The starting design is a 94-residue minibinder against a bacteriocin immunity protein from Lactobacillales.

Target sequence: MMESQKAEEMMDQISQAYGDKEIQELPEVQKFLLVNAQLLEKTEACGLVATKICKEIALYAFSHQRSFPKALGELHSQLKHEAMKYDATAMAAILLPVWF

Starting binder: SKEKIEILRSQIDILNLYMGYVVRMNTALKIREIQIITAIFKKQGDLNDPEIQKKRKELIEKVKKSYDKIIKKAEKKKNKVVKKLEKELEKELN

Co-folded model of the target and the binder:
Amino acid sequence: MMESQKAEEMMDQISQAYGDKEIQELPEVQKFLLVNAQLLEKTEACGLVATKICKEIALYAFSHQRSFPKALGELHSQLKHEAMKYDATAMAAILLPVWF
Amino acid sequence: SKEKIEILRSQIDILNLYMGYVVRMNTALKIREIQIITAIFKKQGDLNDPEIQKKRKELIEKVKKSYDKIIKKAEKKKNKVVKKLEKELEKELN
């Protein structure tokens, strides 16, 4: 099934970032990756999970200007296109509050 | 270094992309709230009534101002961080 294969690929991408040496030193990053991996396993909602992870990566990039992990940039690049498929109205209902 | 340039560009791209998302989300919410207001006022009375039209327009303007403020505030915060990253990127390129 195409959605199930996408969820497996996304899980592999999240797992690769979770195992990154630099990210293993960052408990807050590990936490949001684990929470979203669990959500992906439960739901296979790839668009939702990609959106949530890309949101957390953007927040991290905003607050950690000098020590941004390369592996988070790589994960964002891998997930951003799936996140961009979500309808803006539906995502606003899911991602509130806006936090900039 | 080449790796540092890649990281800085990635951060800038991520922040700018998310700002675009913030704009799209808040614009969609604004439009939906205005649609709801219009529907409510159609049920309450004749849209040719000047007092009903005045109330509707005032409420719609309040909604527009609220969302425009949210977008402007987010843009200012994002621009402050991006400008710092762009300065650092320029140093690495020279």

Nothing here is measured: structures and binding outcomes alike are computed predictions.

The binder's first helix supplies most of the interface. Its Ile14 sits among target Ile57, Ala58, Phe68 and His76, with binder Leu15 and Tyr18 covering the adjoining surface. From the second helix, Lys77, Val81 and Leu85 rest around target Phe62 and Gln65. Each variant is built on the baseline, the best design so far.

## Variant 1

What does Tyr18Leu/Tyr21Gln do to the starting design?

Result: Predicted binding is reduced. Binder position 18 keeps target Ala58 but loses Lys55 and Phe100, while position 21 leaves target Thr51 and only grazes Asp87. The binder shifts, perhaps because the smaller side chains cover less surface than the rings.

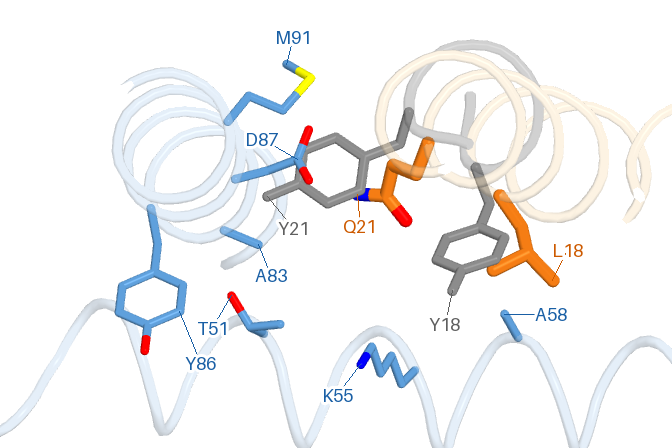
Tyr18Leu/Tyr21Gln near target Thr51, Lys55, Ala58 and Asp87, with old side chains gray, new ones orange and target residues blue. In every panel, a dashed line is a polar contact in that particular model; only those that persist from model to model count as bonds in the text.

## Variant 2

How does Glu3Arg/Leu15Glu fare?

Result: It ranks far lower, and the binder cannot be placed reliably. In the baseline, Glu3 touches target Lys70 and Leu15 covers target Ala61 and Phe62. Putting a charge against that nonpolar pair is a plausible cause.

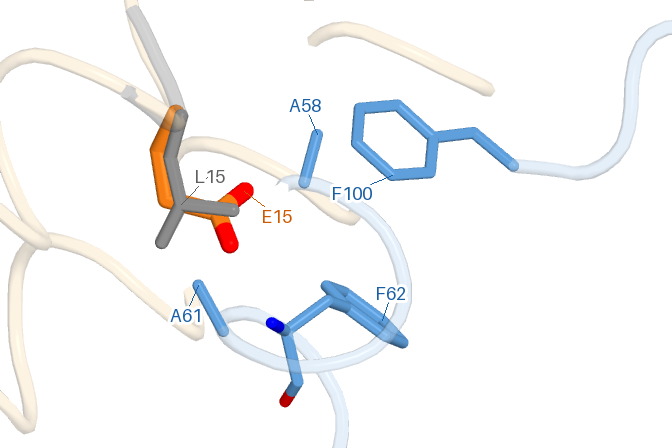
Leu15Glu, overlaid on the earlier pose, beside target Ala61 and Phe62.

## Variant 3

What follows from Leu17Asp/Gln35Asn?

Result: Predicted binding improves, and both swaps enter the baseline. Where Leu17 simply lay against target Lys80, Asp17 forms a salt bridge. Position 35, previously without a steady partner, meets target Val98. The binder shifts, bringing its Tyr21 to target Lys55 and Asp87 and its Arg24 to target Met91. Charge pairing probably helps, though neither swap is tested alone.

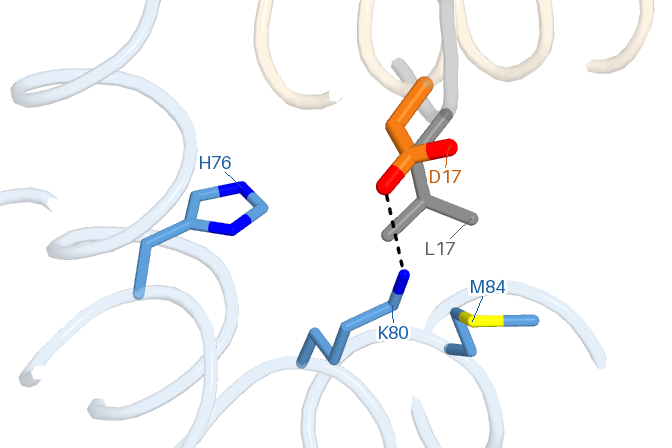
Leu17Asp with target His76, Lys80 and Met84.

## Variant 4

Where does Lys77Gln/Val81Arg, on the second helix, rank?

Result: Far below the baseline. Position 77 still skims target Phe62, and Arg81 adds hydrogen bonds to the target backbone at Ala61 and Phe62. However, binder Tyr21 and Met25 both lose target Met91, suggesting that the local gain has a distant cost.

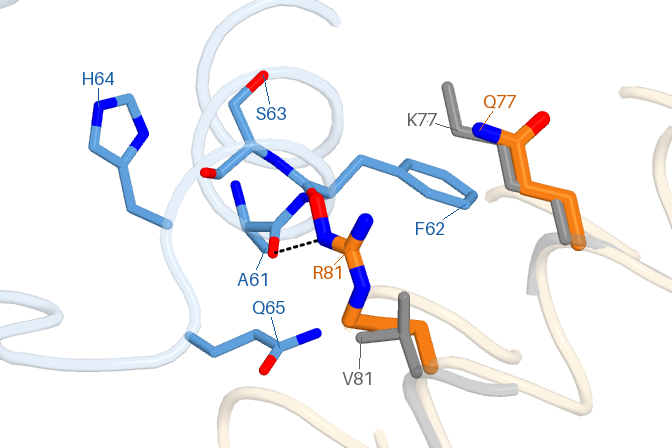
Lys77Gln/Val81Arg near target Ala61, Phe62 and Gln65.

## Variant 5

What is the effect of Ile31Val/Leu85His?

Result: The variant ranks lower. The shorter Val31 loses target Leu95, while His85 keeps target Gln65. The binder moves: its Leu15 and Tyr18 meet target Phe100, Tyr18 leaves target Phe62, and Tyr21 leaves target Lys55 and Asp87.

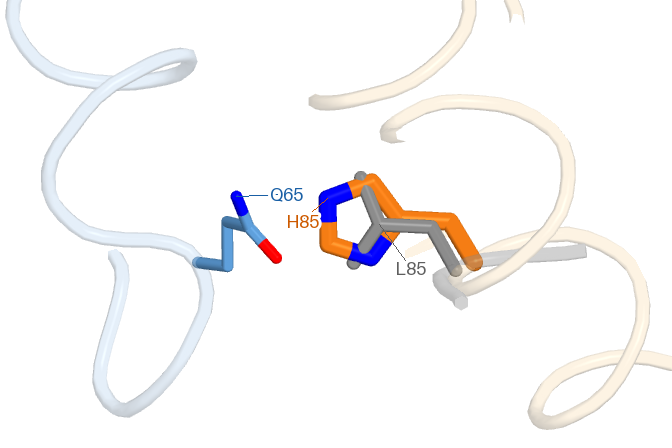
Leu85His beside target Gln65.

## Variant 6

How does Leu15Pro/Ala28Leu/Leu85Ile compare?

Result: Predicted binding is greatly reduced, with no dependable placement. The original residues touch target Ala61 and Phe62, Leu95, and Gln65, respectively. Proline lacks the backbone hydrogen that a helix uses for bonding, so it may distort the first helix.

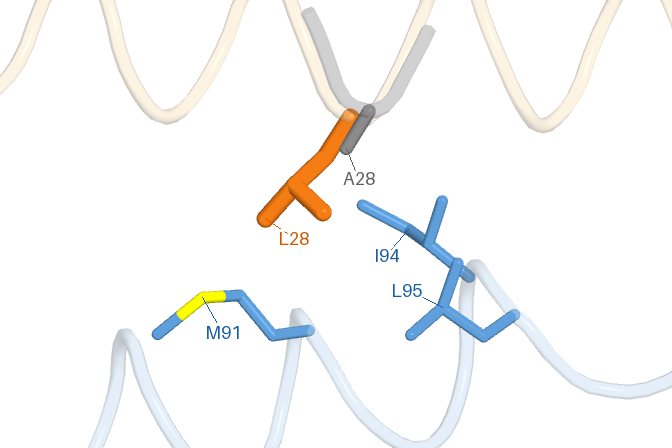
Ala28Leu with target Met91, Ile94 and Leu95.

## Variant 7

What happens with Ile14Leu/Ala28Leu/Lys77Thr?

Result: It ranks much lower, and its position on the target is uncertain. Baseline Lys77 only brushes target Phe62, making the other swaps likelier causes. Leucine may fit Ile14's niche poorly, or crowd target Leu95 where the small Ala28 sat.

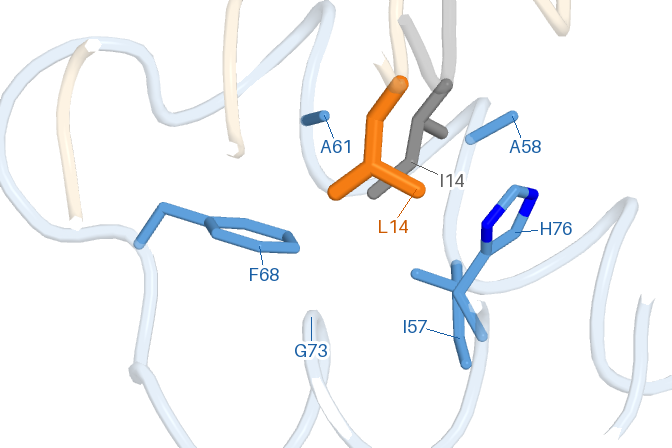
Ile14Leu among target Ile57, Ala58, Phe68 and His76.

## Variant 8

What comes of Glu3Tyr/Leu15Trp/Asn35Gly?

Result: Predicted binding falls sharply, and no trustworthy arrangement emerges. Tryptophan may be too bulky for Leu15's place against target Ala61 and Phe62. Glycine also removes the side chain that met target Val98 and could loosen the helix.

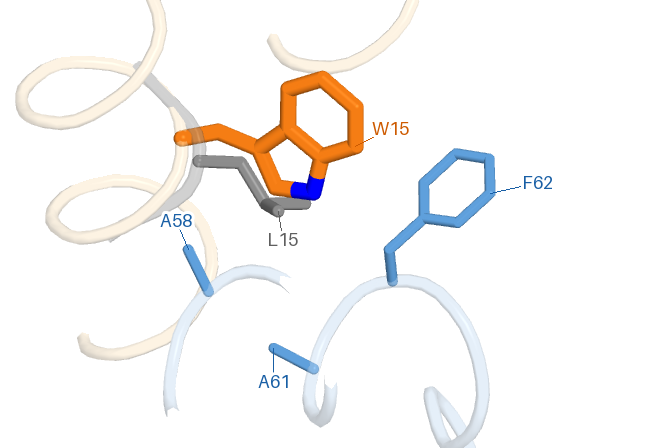
Leu15Trp beside target Ala58, Ala61 and Phe62.

## Variant 9

How does Arg32His/Leu85Gln rank?

Result: Far lower. Arg32's hydrogen bond to the backbone of target Ile94 gives way to histidine contacts with target Leu96 and Phe100. Gln85 gains a backbone bond at target Gln65, but the binder shifts and its Glu3 and Ile7 leave target Lys70. Arginine's reach may help hold the helix in place.

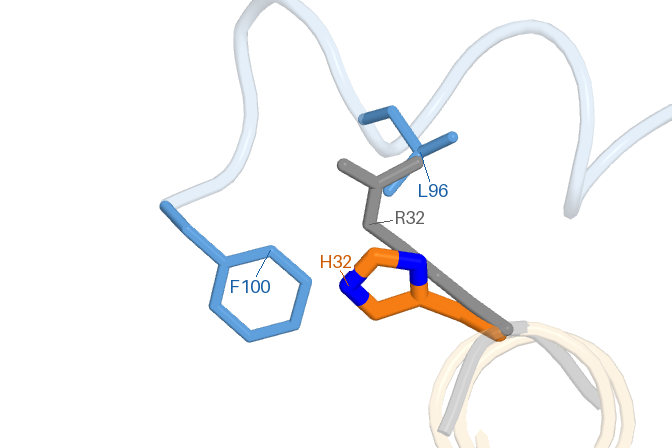
Arg32His near target Leu96 and Phe100, with the old binder overlaid on the new pose.

## Variant 10

What does Asn35Thr/Val81Ile change?

Result: Predicted binding is much reduced. Thr35 loses target Val98, while Ile81 retains target Phe62 and Gln65. The binder slides much as in variant 5, which may matter more than either modest local change.

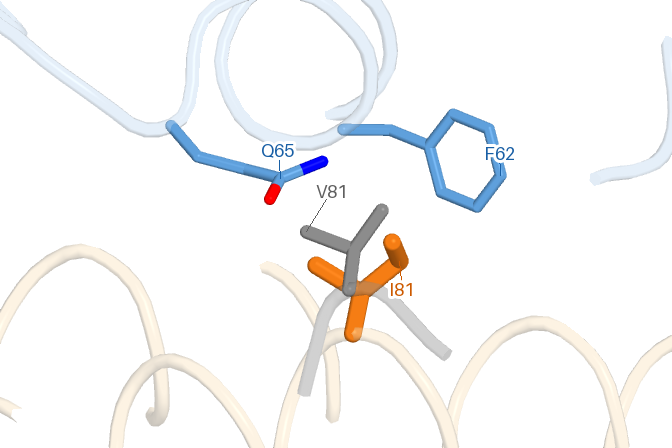
Val81Ile with target Phe62 and Gln65.

## Variant 11

Where does Asp17Tyr/Leu85Asp land?

Result: Below the baseline. Tyr17 spreads over target Cys54, His76, Lys80 and Met84 and hydrogen-bonds to Lys55 and Asp87, while binder Asp85 bonds to target Gln65. The salt bridge to Lys80 is gone, and may be worth more than these additions.

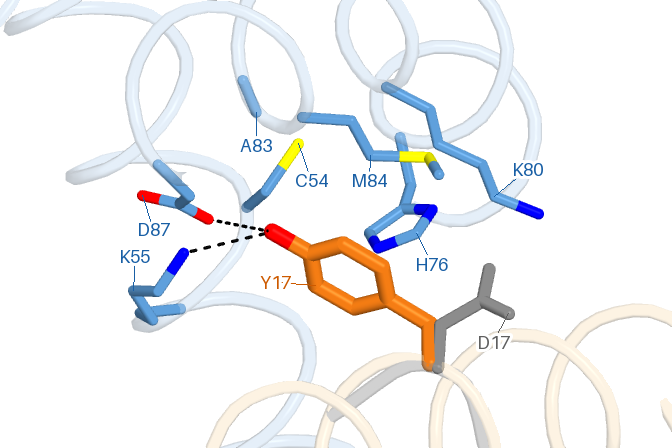
Asp17Tyr among target Lys55, His76, Lys80 and Asp87.

## Variant 12

How does the design respond to Ile7Val/Arg24Tyr?

Result: Predicted binding is reduced. Val7 keeps target Phe68 and Lys70, but Tyr24 gives up target Met91 for a glancing contact with Ala88. Binder Tyr21 loses Met91 too, so uncovering that methionine is a possible explanation.

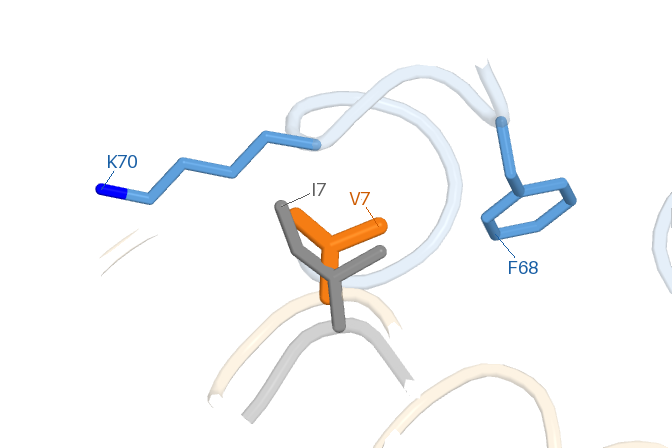
Ile7Val beside target Phe68 and Lys70.

## Variant 13

What is the outcome of Ser10Tyr/Ile40Lys?

Result: It ranks higher and becomes the baseline. Ser10 hardly reaches target Gly73, whereas the tyrosine lies across Gly73 and Glu74, plausibly using the room that glycine leaves. Position 40 has no steady target contact before or after, though lysine may suit a site facing water.

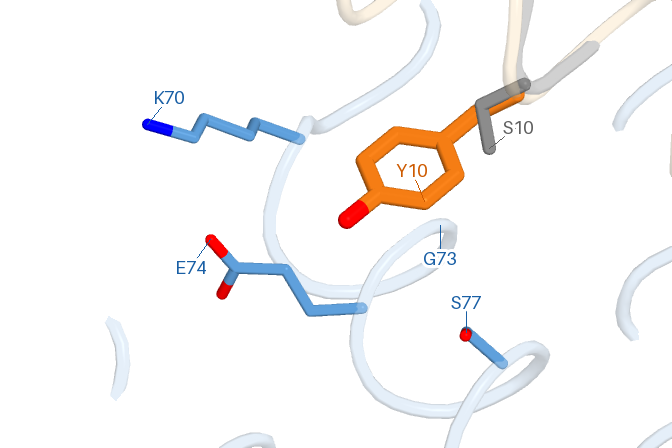
Ser10Tyr near target Gly73 and Glu74.

## Variant 14

What does Lys4Arg/Asp13Glu do?

Result: Predicted binding is essentially unchanged, so the baseline stays. Neither original residue has a steady target partner. Arg4 now brushes target Gln65 and Arg66, and Glu13 forms a salt bridge with target Lys80, perhaps redundant beside that of binder Asp17.

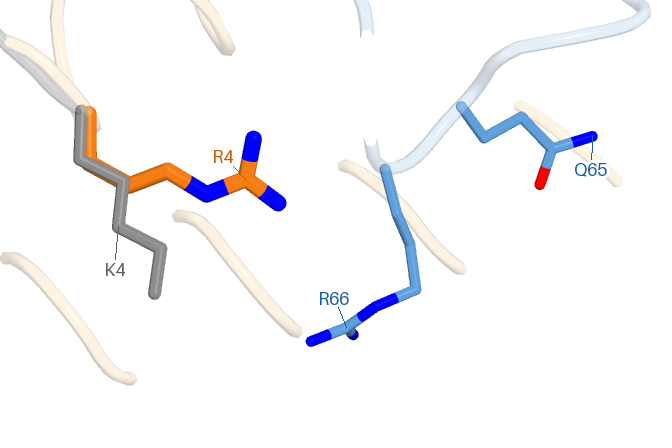
Lys4Arg with target Gln65 and Arg66.

## Variant 15

How does Glu3Asp/Met25Trp/Val81Leu fare?

Result: This variant ranks lower. Asp3 gains a salt bridge to target Lys70, Leu81 keeps valine's partners, and Trp25 trades target Ile94 for Leu95. Binder Tyr21 and Arg24 lose target Met91, possibly displaced by the large ring.

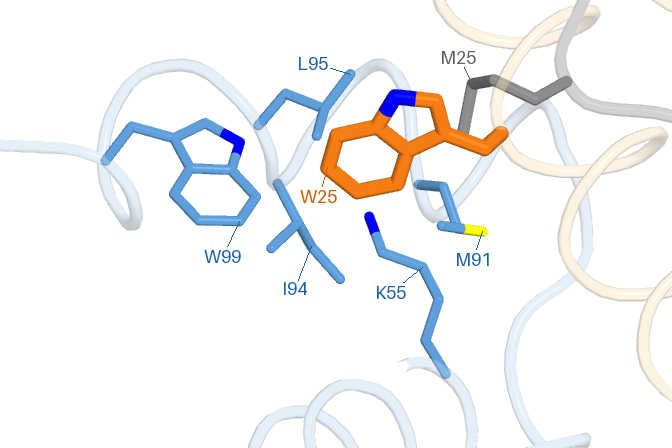
Met25Trp among target Met91, Ile94 and Leu95.

## Variant 16

What follows from Tyr10Asp/Ile31Val?

Result: It ranks about level and is not kept. Asp10 retains target Gly73 but not Glu74, Val31 still reaches target Leu95, and binder Glu6 loses its salt bridge to target Lys70. A ring at position 10 therefore seems dispensable.

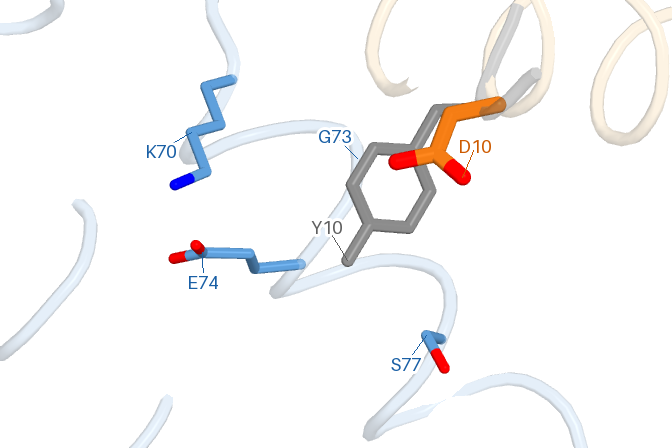
Tyr10Asp near target Lys70, Gly73 and Glu74.

## Variant 17

How does Lys77Arg/Leu85Met compare?

Result: Predicted binding is reduced. Position 77 leaves target Phe62 to hydrogen-bond with the backbone of Phe100, and Met85 sits more fully against target Gln65. The shift seen in variant 5 returns and may outweigh those gains.

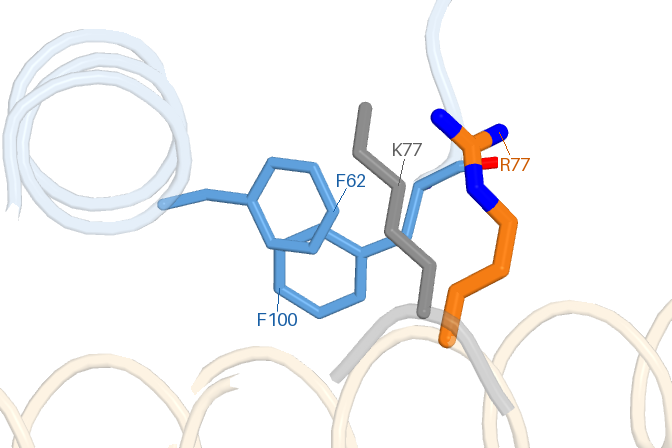
Lys77Arg with target Phe62 and Phe100.

## Variant 18

What happens with Tyr10Ser/Arg32Gln?

Result: The pair ranks lower. Ser10 only grazes target Gly73, and Gln32 loses the backbone bond to target Ile94, making just a faint contact with Thr89. Binder Tyr18 again moves from target Phe62 to Phe100. Either shortened side chain could be responsible.

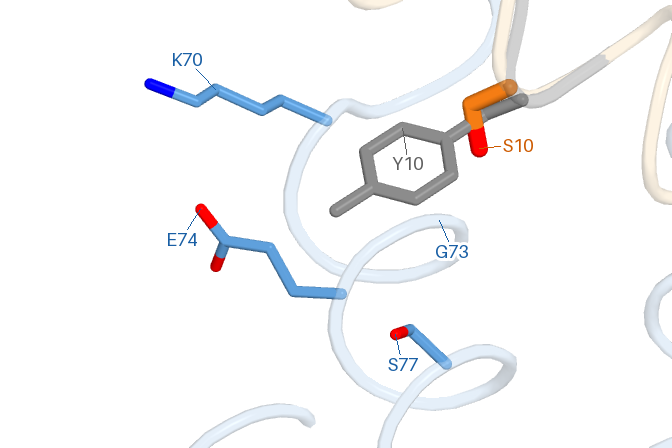
Tyr10Ser beside target Gly73 and Glu74.

## Variant 19

Where does Gln11Met/Tyr18Trp/Leu85Asn rank?

Result: Higher, and all three swaps are kept. Met11 gives up a hydrogen bond to the backbone of target Gln65 and nestles against Ala61, Gln65 and Phe68. Trp18 holds target Ala58 and Phe62 with a larger ring, while Asn85 drops a marginal contact with target Gln65. Fuller nonpolar coverage may explain the gain, but no swap is isolated.

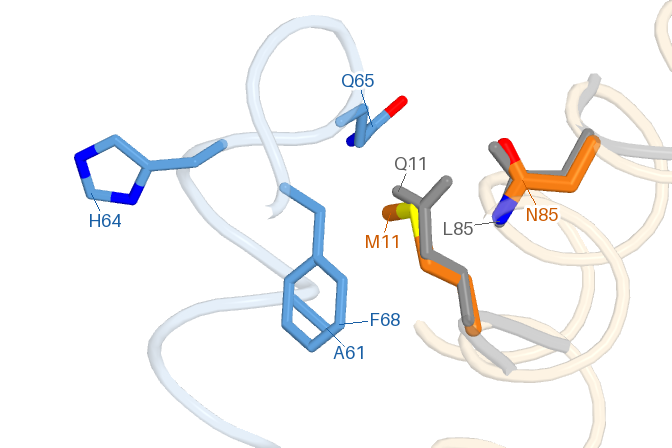
Gln11Met/Leu85Asn near target Ala61, His64, Gln65 and Phe68.

## The final design

Variant 19 is the best overall and ranks far above the start. It carries Ser10Tyr/Gln11Met/Leu17Asp/Tyr18Trp/Gln35Asn/Ile40Lys/Leu85Asn, and its interface is predicted with confidence.

Final binder: SKEKIEILRYMIDILNDWMGYVVRMNTALKIREINIITAKFKKQGDLNDPEIQKKRKELIEKVKKSYDKIIKKAEKKKNKVVKKNEKELEKELN

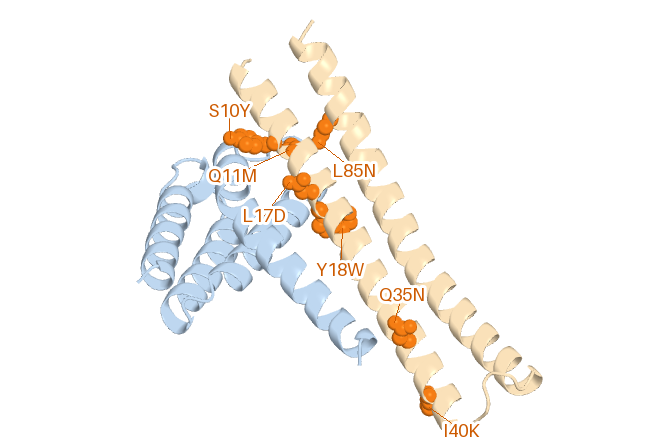
The final complex, with the target pale blue, the binder pale orange and side chains that differ from the start as orange spheres.

## What this target wants

Because the swaps come in groups, these preferences are inferences. The predictions favor a helix that lays nonpolar side chains over target Ile57, Ala58, Ala61, Phe62 and Phe68: methionine at binder position 11, isoleucine at 14, leucine at 15 and a large aromatic at 18. Binder Lys77 and Val81 flank this patch from the second helix. Beside it, an aspartate at 17 is favored for pairing with target Lys80.

Farther along, the higher-ranked designs keep binder Tyr21, Arg24 and Met25 around target Met91, a small residue at 28, and Arg32 against target Ile94. Binder position 10 accepts tyrosine or aspartate, and 85 needs no target contact.

The predictions argue against charge, proline or extra bulk at binder position 15, and every variant that enlarges 25, 28 or 81 ranks lower. They also disfavor shifts that pull binder Tyr21 off target Lys55 and Asp87. An added hydrogen bond or salt bridge is not expected to rescue a design that loses this seating.